Student: The target is S-adenosylmethionine decarboxylase from a viral metagenome, possibly a single domain of it.

Target sequence: MSQLLQGRAVGVHLLVNVYDVPDISLLEYLTCGRPLLDQIVQIMQLHVMAQTGHQFQPKGYTYAYVLSESHFTIHTYPEHRSCYIDLFCCHPEFNPVQAIHLIKRMFHTEHVRYQIVPR

Starting minibinder, 94 residues: GLSKDYELKFPYAPEYKLSDTTSITLVVFKIVKKSDPKDPVMAIAFNVYKKDGKIEYVKGELIKADDGNSIPVDAENAKTFDEIKKAAQDVLDN

Structure prediction before any mutation:
Amino acid sequence: MSQLLQGRAVGVHLLVNVYDVPDISLLEYLTCGRPLLDQIVQIMQLHVMAQTGHQFQPKGYTYAYVLSESHFTIHTYPEHRSCYIDLFCCHPEFNPVQAIHLIKRMFHTEHVRYQIVPR
Amino acid sequence: GLSKDYELKFPYAPEYKLSDTTSITLVVFKIVKKSDPKDPVMAIAFNVYKKDGKIEYVKGELIKADDGNSIPVDAENAKTFDEIKKAAQDVLDN
């Protein structure tokens, strides 16, 4: 990666597909999943300005944090044991590898696909 | 309160080490209807900061199922898991 490209990026956009989540309740219910997302926010020291979500019936949810550093969102698909996470952070100190590590830990799976995009 | 028709389901509490001497632990209590205990209607989540194995700070919140909005739960003076559990039970009883 060219140093000039890194110096011109506004931030880093992390896209994570999470598969084979063994505790499906983490994907079914906001009450189960949101506390894990909050812990990611806290550990990564993300500054939340606003947050909200929607619980789909019978199962599945979307949740979003508006950050001072951009955004953090999740969409779940319990019928496929998967979820899709979007984390855009404009701070140069943001560590997307740490975020991936936390996501694997919180959802108890090593089966992720991700893309780290300089923006 | 909620205690007549509702109960707490006990937590999964993963610990994350921040340093050799500090960690953060997530403790979550699910509030379910006794008639349908698999479908949590609320959650009480505590972020527990520890230093040298001792609880230093606890931040608690009550999370609604429909939109994930939350309000604070007072547990800042809790020093043991039993005190955290009591704070969760107090939410259910009120």

Where on the target does the binder sit?

Tutor: Its strands and loops lie against a mostly helical surface, where the target's nonpolar Pro35, Leu36, Ile43 and Leu102 sit alongside charged Arg34, Asp38 and Arg105. All structures and binding effects here are computed, and none is measured. Each variant is compared with the parent sequence, meaning the best design so far.

Student: What does K38W+P40W do?

Tutor: It ranks far worse. In the parent sequence, the binder's loop residue Pro40 rests against target Tyr29, which binder Lys38 only grazes. With two tryptophans, the binder cannot be placed reliably. Added bulk or a less constrained loop could be responsible, but neither mutation can be blamed individually.

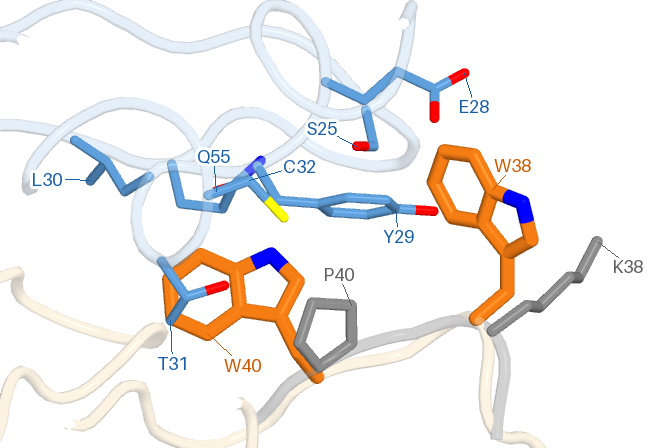
K38W+P40W laid onto the parent's pose near target Tyr29, Thr31 and Cys32, with old side chains gray, new ones orange and target residues blue. These views use one predicted model apiece and draw its polar contacts as dashes; the text goes by what most predictions agree on, which may be fewer bonds.

Student: And V28Y?

Tutor: Predicted affinity is about the same, so the parent sequence stays. Binder Val28, on the third strand, lies against target Pro35, and tyrosine does likewise. There seems to be room for a ring, though it finds no new partner.

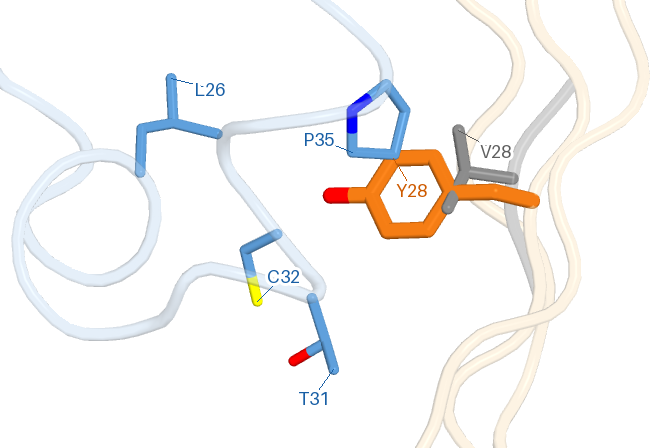
V28Y beside target Leu26, Thr31, Cys32 and Pro35.

Student: How does Y16W compare?

Tutor: It ranks about level and is not kept. On the binder's second strand, Tyr16 meets target Ile43, Leu102 and Arg105. The larger tryptophan retains these and reaches target Met106, so an extra contact need not bring a predicted gain.

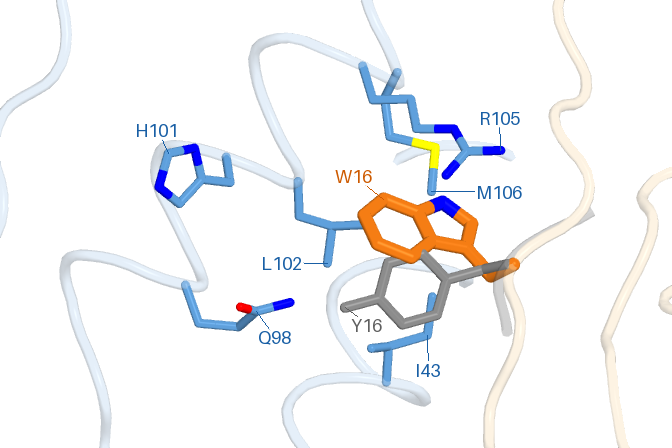
Y16W among target Ile43, Leu102, Arg105 and Met106.

Student: What about reversing a charge with K30E?

Tutor: That gives a much poorer predicted binder. Lys30, on the binder's third strand, lies against target Cys32, while the glutamate variant has no dependable modelled position. Lysine's long hydrocarbon stem, its positive charge or both may matter here.

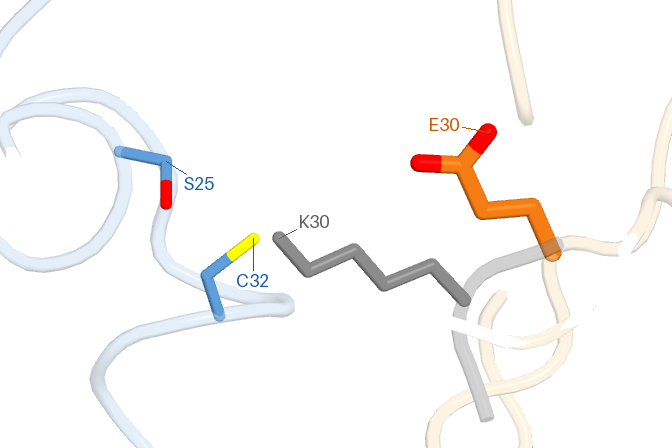
K30E near target Ser25 and Cys32.

Student: What happens with P14I?

Tutor: Predicted affinity is higher, and this becomes the parent sequence. Binder Pro14, on the second strand, has no consistent partner, whereas isoleucine nestles against target Met106. A branched hydrocarbon suits that nonpolar neighbor, and isoleucine generally fits a strand better than proline does, so both effects may contribute.

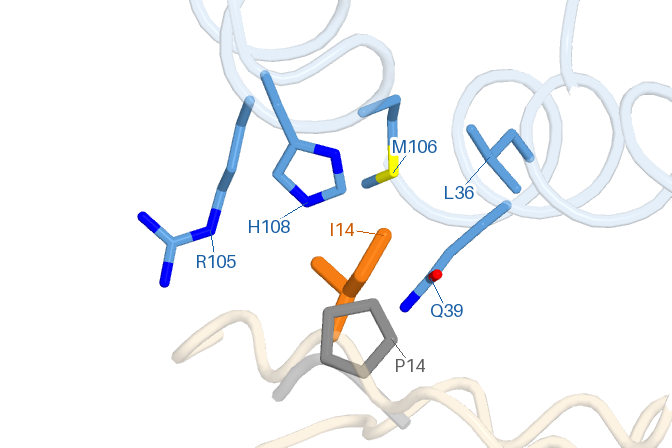
P14I with target Leu36, Arg105, Met106 and His108.

Student: Where does D66N rank?

Tutor: About even with the parent sequence, which keeps Asp66. This binder loop residue only brushes target Gln55, and asparagine forms a hydrogen bond to it. The bond joins the two backbones without using the new amide side chain, and brings no evident advantage.

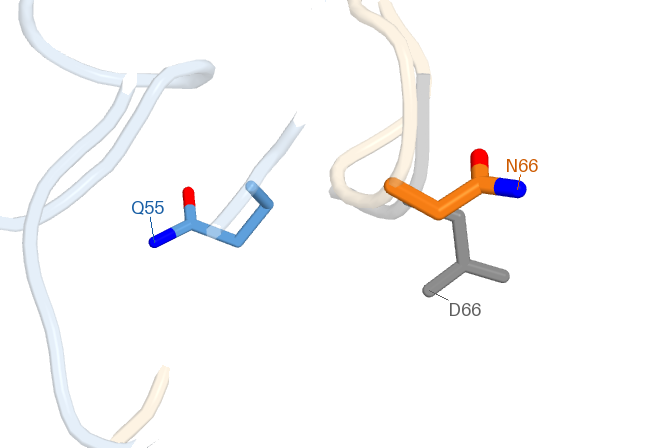
D66N beside target Gln55.

Student: How about G68P?

Tutor: The modelled interface improves greatly, and the mutation is carried forward. Like glycine, proline in this binder loop makes a backbone hydrogen bond to target Arg34, but its ring also meets target Gln51. Proline restricts the backbone, so it may hold the loop in a suitable shape.

Contacts shift elsewhere too. Binder Tyr12 reaches target Leu26, binder Ile14 reaches target Leu36, and binder Pro40 gains a backbone hydrogen bond to target Thr31. The salt bridge from binder Glu61 to target Arg34 is lost.

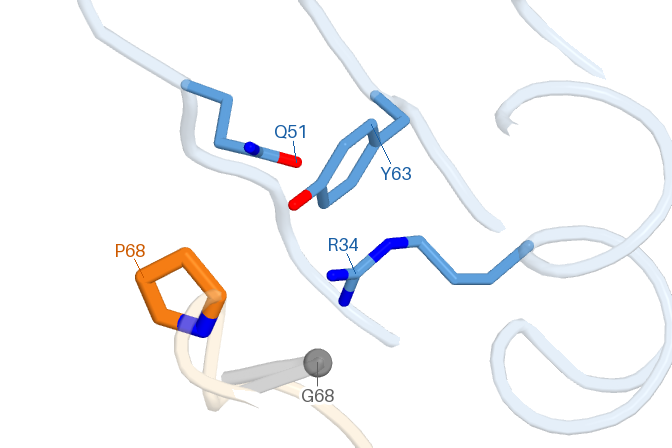
G68P near target Arg34, Gln51 and Tyr63, with the old binder laid onto the new pose.

Student: What comes of A43H+N47L?

Tutor: The pair is expected to hurt badly and is set aside. On the binder's fourth strand, Ala43 sits against target Thr31, and Asn47 hydrogen-bonds to target Gln42. The variant yields no trustworthy arrangement of the complex. Histidine may crowd a tight spot, and leucine's side chain cannot hydrogen-bond, but their effects are not separated.

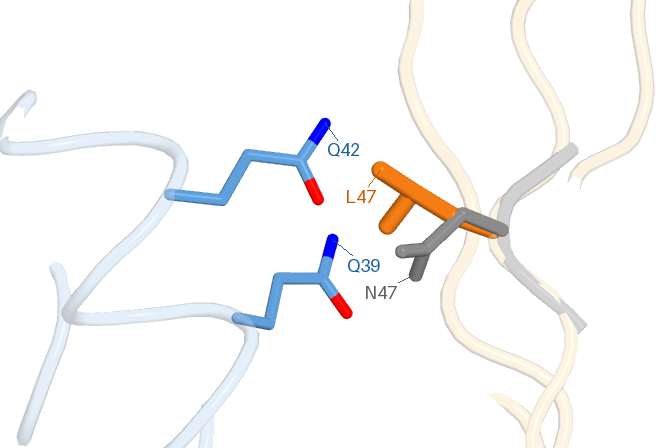
N47L near target Gln39 and Gln42, with the double variant laid onto the parent's pose.

Student: And N94Q?

Tutor: The ranking is essentially unchanged, and the parent sequence stands. Position 94 is the binder's C-terminal residue, and neither amide makes lasting contact with the target, which probably explains the indifference.

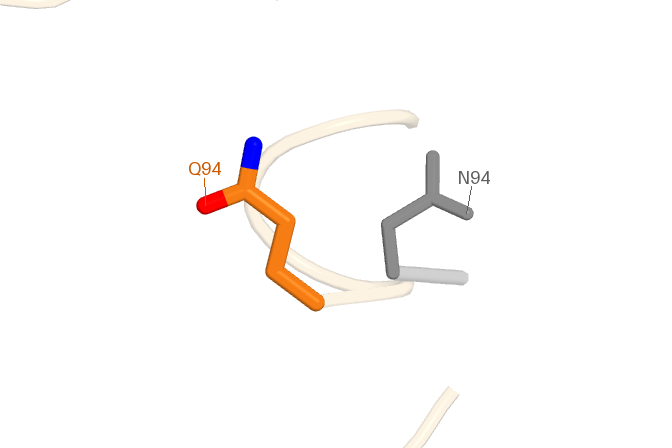
N94Q, with no target residue close enough to draw.

Student: What is the effect of D39V?

Tutor: It makes a better predicted binder and joins the parent sequence. Aspartate and valine in this binder loop both just skim target Tyr29, so the contacts do not explain the gain. Possibly a nonpolar group is easier to accommodate beside that ring than a carboxylate, which prefers water.

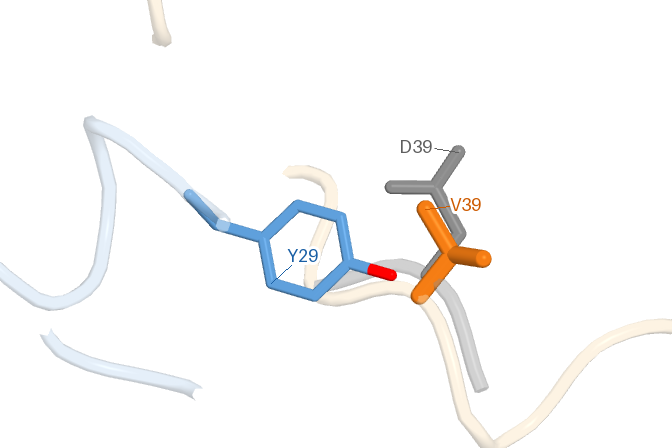
D39V beside target Tyr29.

Student: How does Y16W+E61N fare?

Tutor: It ranks better, and both mutations are kept. Binder Tyr16 now touches target Ile43 and Leu102, and tryptophan's broader ring adds target His101 and Arg105. On the fifth strand, binder Glu61 sits near the like charge of target Asp38, while neutral asparagine has no steady partner. Binder Ile14 loses its contact with target Leu36, as does binder Ala43 with target Thr31.

Relief of repulsion is a plausible reason, since Y16W alone makes little difference. But that comparison uses an earlier parent sequence and E61N never appears alone, so the credit belongs to the pair.

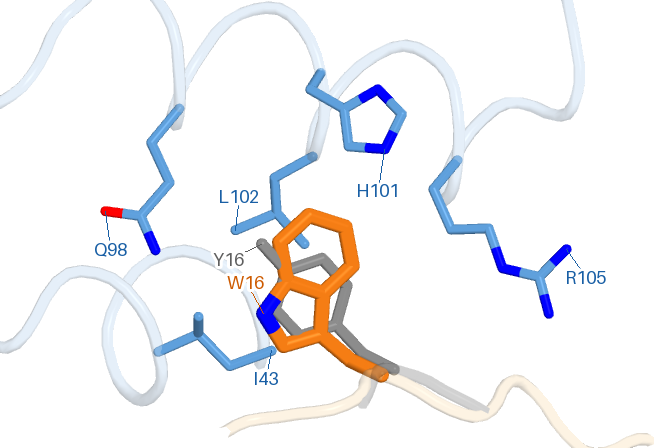
Y16W in the double variant, among target Ile43, His101, Leu102 and Arg105.

Student: What does P40A do?

Tutor: Predicted affinity is much lower. Binder Pro40 presses against target Tyr29 and Cys32, and alanine loses both contacts while keeping the backbone hydrogen bond to target Thr31. This suggests that the ring itself matters, for its nonpolar surface and perhaps for shaping the loop. Proline stays.

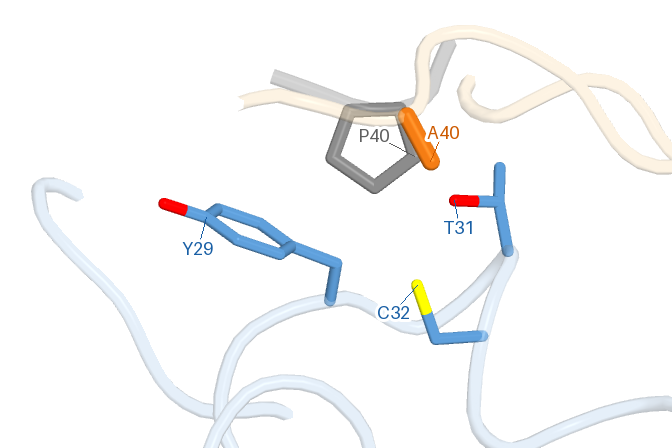
P40A with target Tyr29, Thr31 and Cys32.

Student: And swapping isomers with I14L?

Tutor: The variant ranks worse, so isoleucine remains. Both side chains touch target Arg105 and Met106, but nearby binder Tyr12 loses contact with target Leu36. Isoleucine branches closer to the backbone and favors strands, which may position this stretch more suitably.

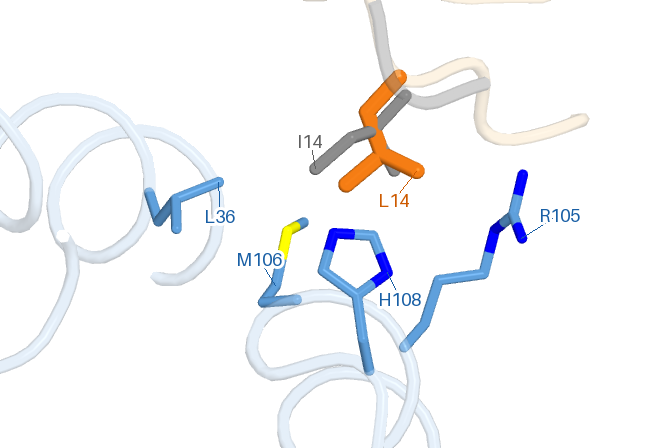
I14L near target Leu36, Arg105, Met106 and His108.

Student: What happens with L26N+I63E?

Tutor: The modelled interface deteriorates sharply, and neither mutation is kept. Leu26, on the binder's third strand, covers target Pro35, Leu36 and Gln39. Asparagine gives up Pro35 and adds a hydrogen bond to Gln39. Ile63, on the binder's fifth strand, rests on target Arg34 and Pro35. Glutamate instead forms a salt bridge with Arg34, close to the target's negative Asp38.

Elsewhere, binder Tyr12, Ile14 and Trp16 gain contacts, but binder Trp16, Ile24 and Tyr49 part from target His101, Ile43 and Gln42, respectively. The new polar bonds apparently cannot repay the lost nonpolar cover, though each mutation's share is unknown.

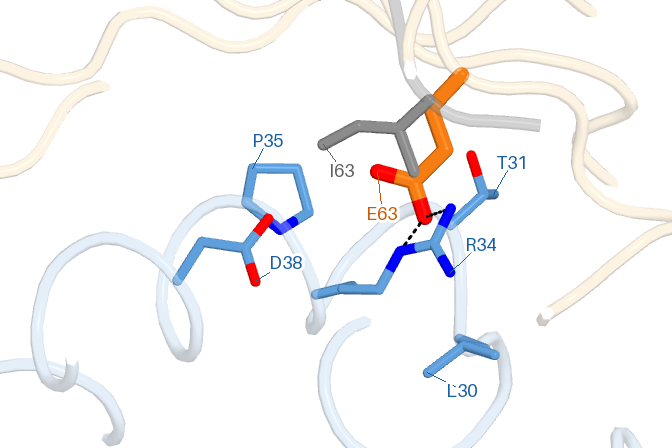
I63E in the double variant, near target Arg34, Pro35 and Asp38.

Student: How about A43I+Y49L?

Tutor: It is a far poorer predicted binder, so the parent sequence holds. Both positions lie on the binder's fourth strand. Ala43 lightly touches target Thr31 and Pro35, and isoleucine contacts them more fully, while leucine forfeits Tyr49's hydrogen bond to target Gln42. Binder Lys30 also leaves target Cys32, and binder Pro40 loses its bond to target Thr31. The added bulk may push those neighbors away, but the missing tyrosine could matter as much.

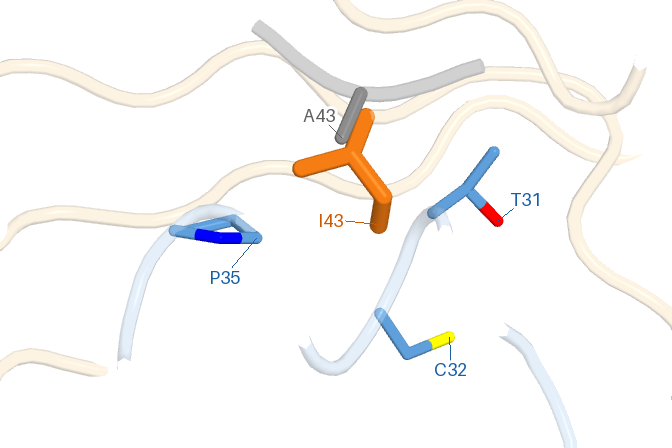
A43I in the double variant, beside target Thr31, Cys32 and Pro35.

Student: What is predicted for M42A?

Tutor: It is expected to hurt and is not adopted. Met42, on the binder's fourth strand, makes only glancing contact with target Thr31, and alanine makes no consistent contact. The backbone bond from binder Pro40 to Thr31 also disappears, so methionine may support the adjoining loop.

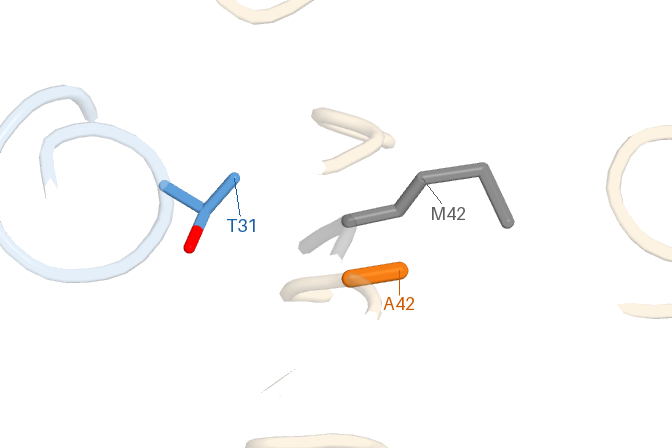
M42A near target Thr31.

Student: And V28E?

Tutor: It ranks far worse. Glutamate touches target Pro35 just as binder Val28 does, so the contacts alone give no reason. Since tyrosine is tolerated here in an earlier parent sequence, size is an unlikely cause. More probably, it is costly to shield a charge from water against proline's nonpolar ring.

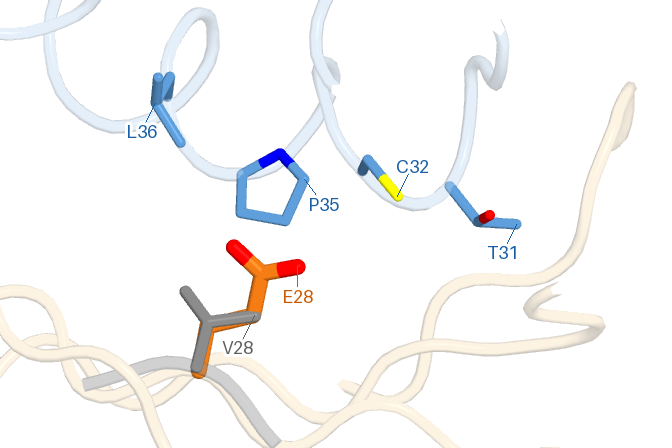
V28E with target Thr31, Cys32, Pro35 and Leu36.

Student: Which design ranks best overall?

Tutor: The one carrying P14I+Y16W+D39V+E61N+G68P. It ranks far better than the start, and its interface is predicted with confidence.

Its sequence: GLSKDYELKFPYAIEWKLSDTTSITLVVFKIVKKSDPKVPVMAIAFNVYKKDGKIEYVKGNLIKADDPNSIPVDAENAKTFDEIKKAAQDVLDN

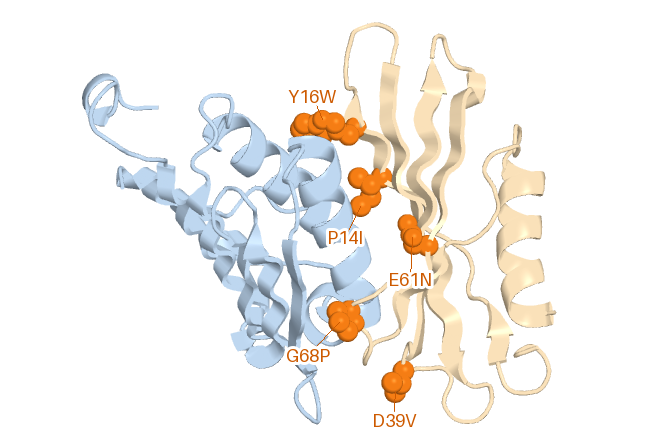
The final complex, with the target pale blue, the binder pale orange and side chains that differ from the start as orange spheres.

Student: So what does this target want from a binder?

Tutor: The predictions favor nonpolar cover over target Pro35, supplied by binder Leu26, Val28, Ala45 and Ile63. Against target Arg105 and Met106, they prefer isoleucine at binder position 14 to proline or leucine. An aromatic ring at binder position 16 spans target Ile43 and Leu102, with tryptophan favored in company with a neutral residue at binder position 61.

In the binder's loops, they favor Pro40 against target Tyr29 and Cys32, valine over aspartate at position 39, and Pro68 by target Arg34 and Gln51. They also favor keeping binder Lys30 and Met42. Less certainly, because the evidence comes from paired mutations, they favor a small residue at binder position 43 and a hydrogen-bond partner for target Gln42, such as binder Tyr49.

The changes to avoid, by these predictions, are glutamate at binder position 28 or 30, and probably also polar replacements around target Pro35, negative charge near target Asp38, and extra bulk beside target Tyr29 and Thr31.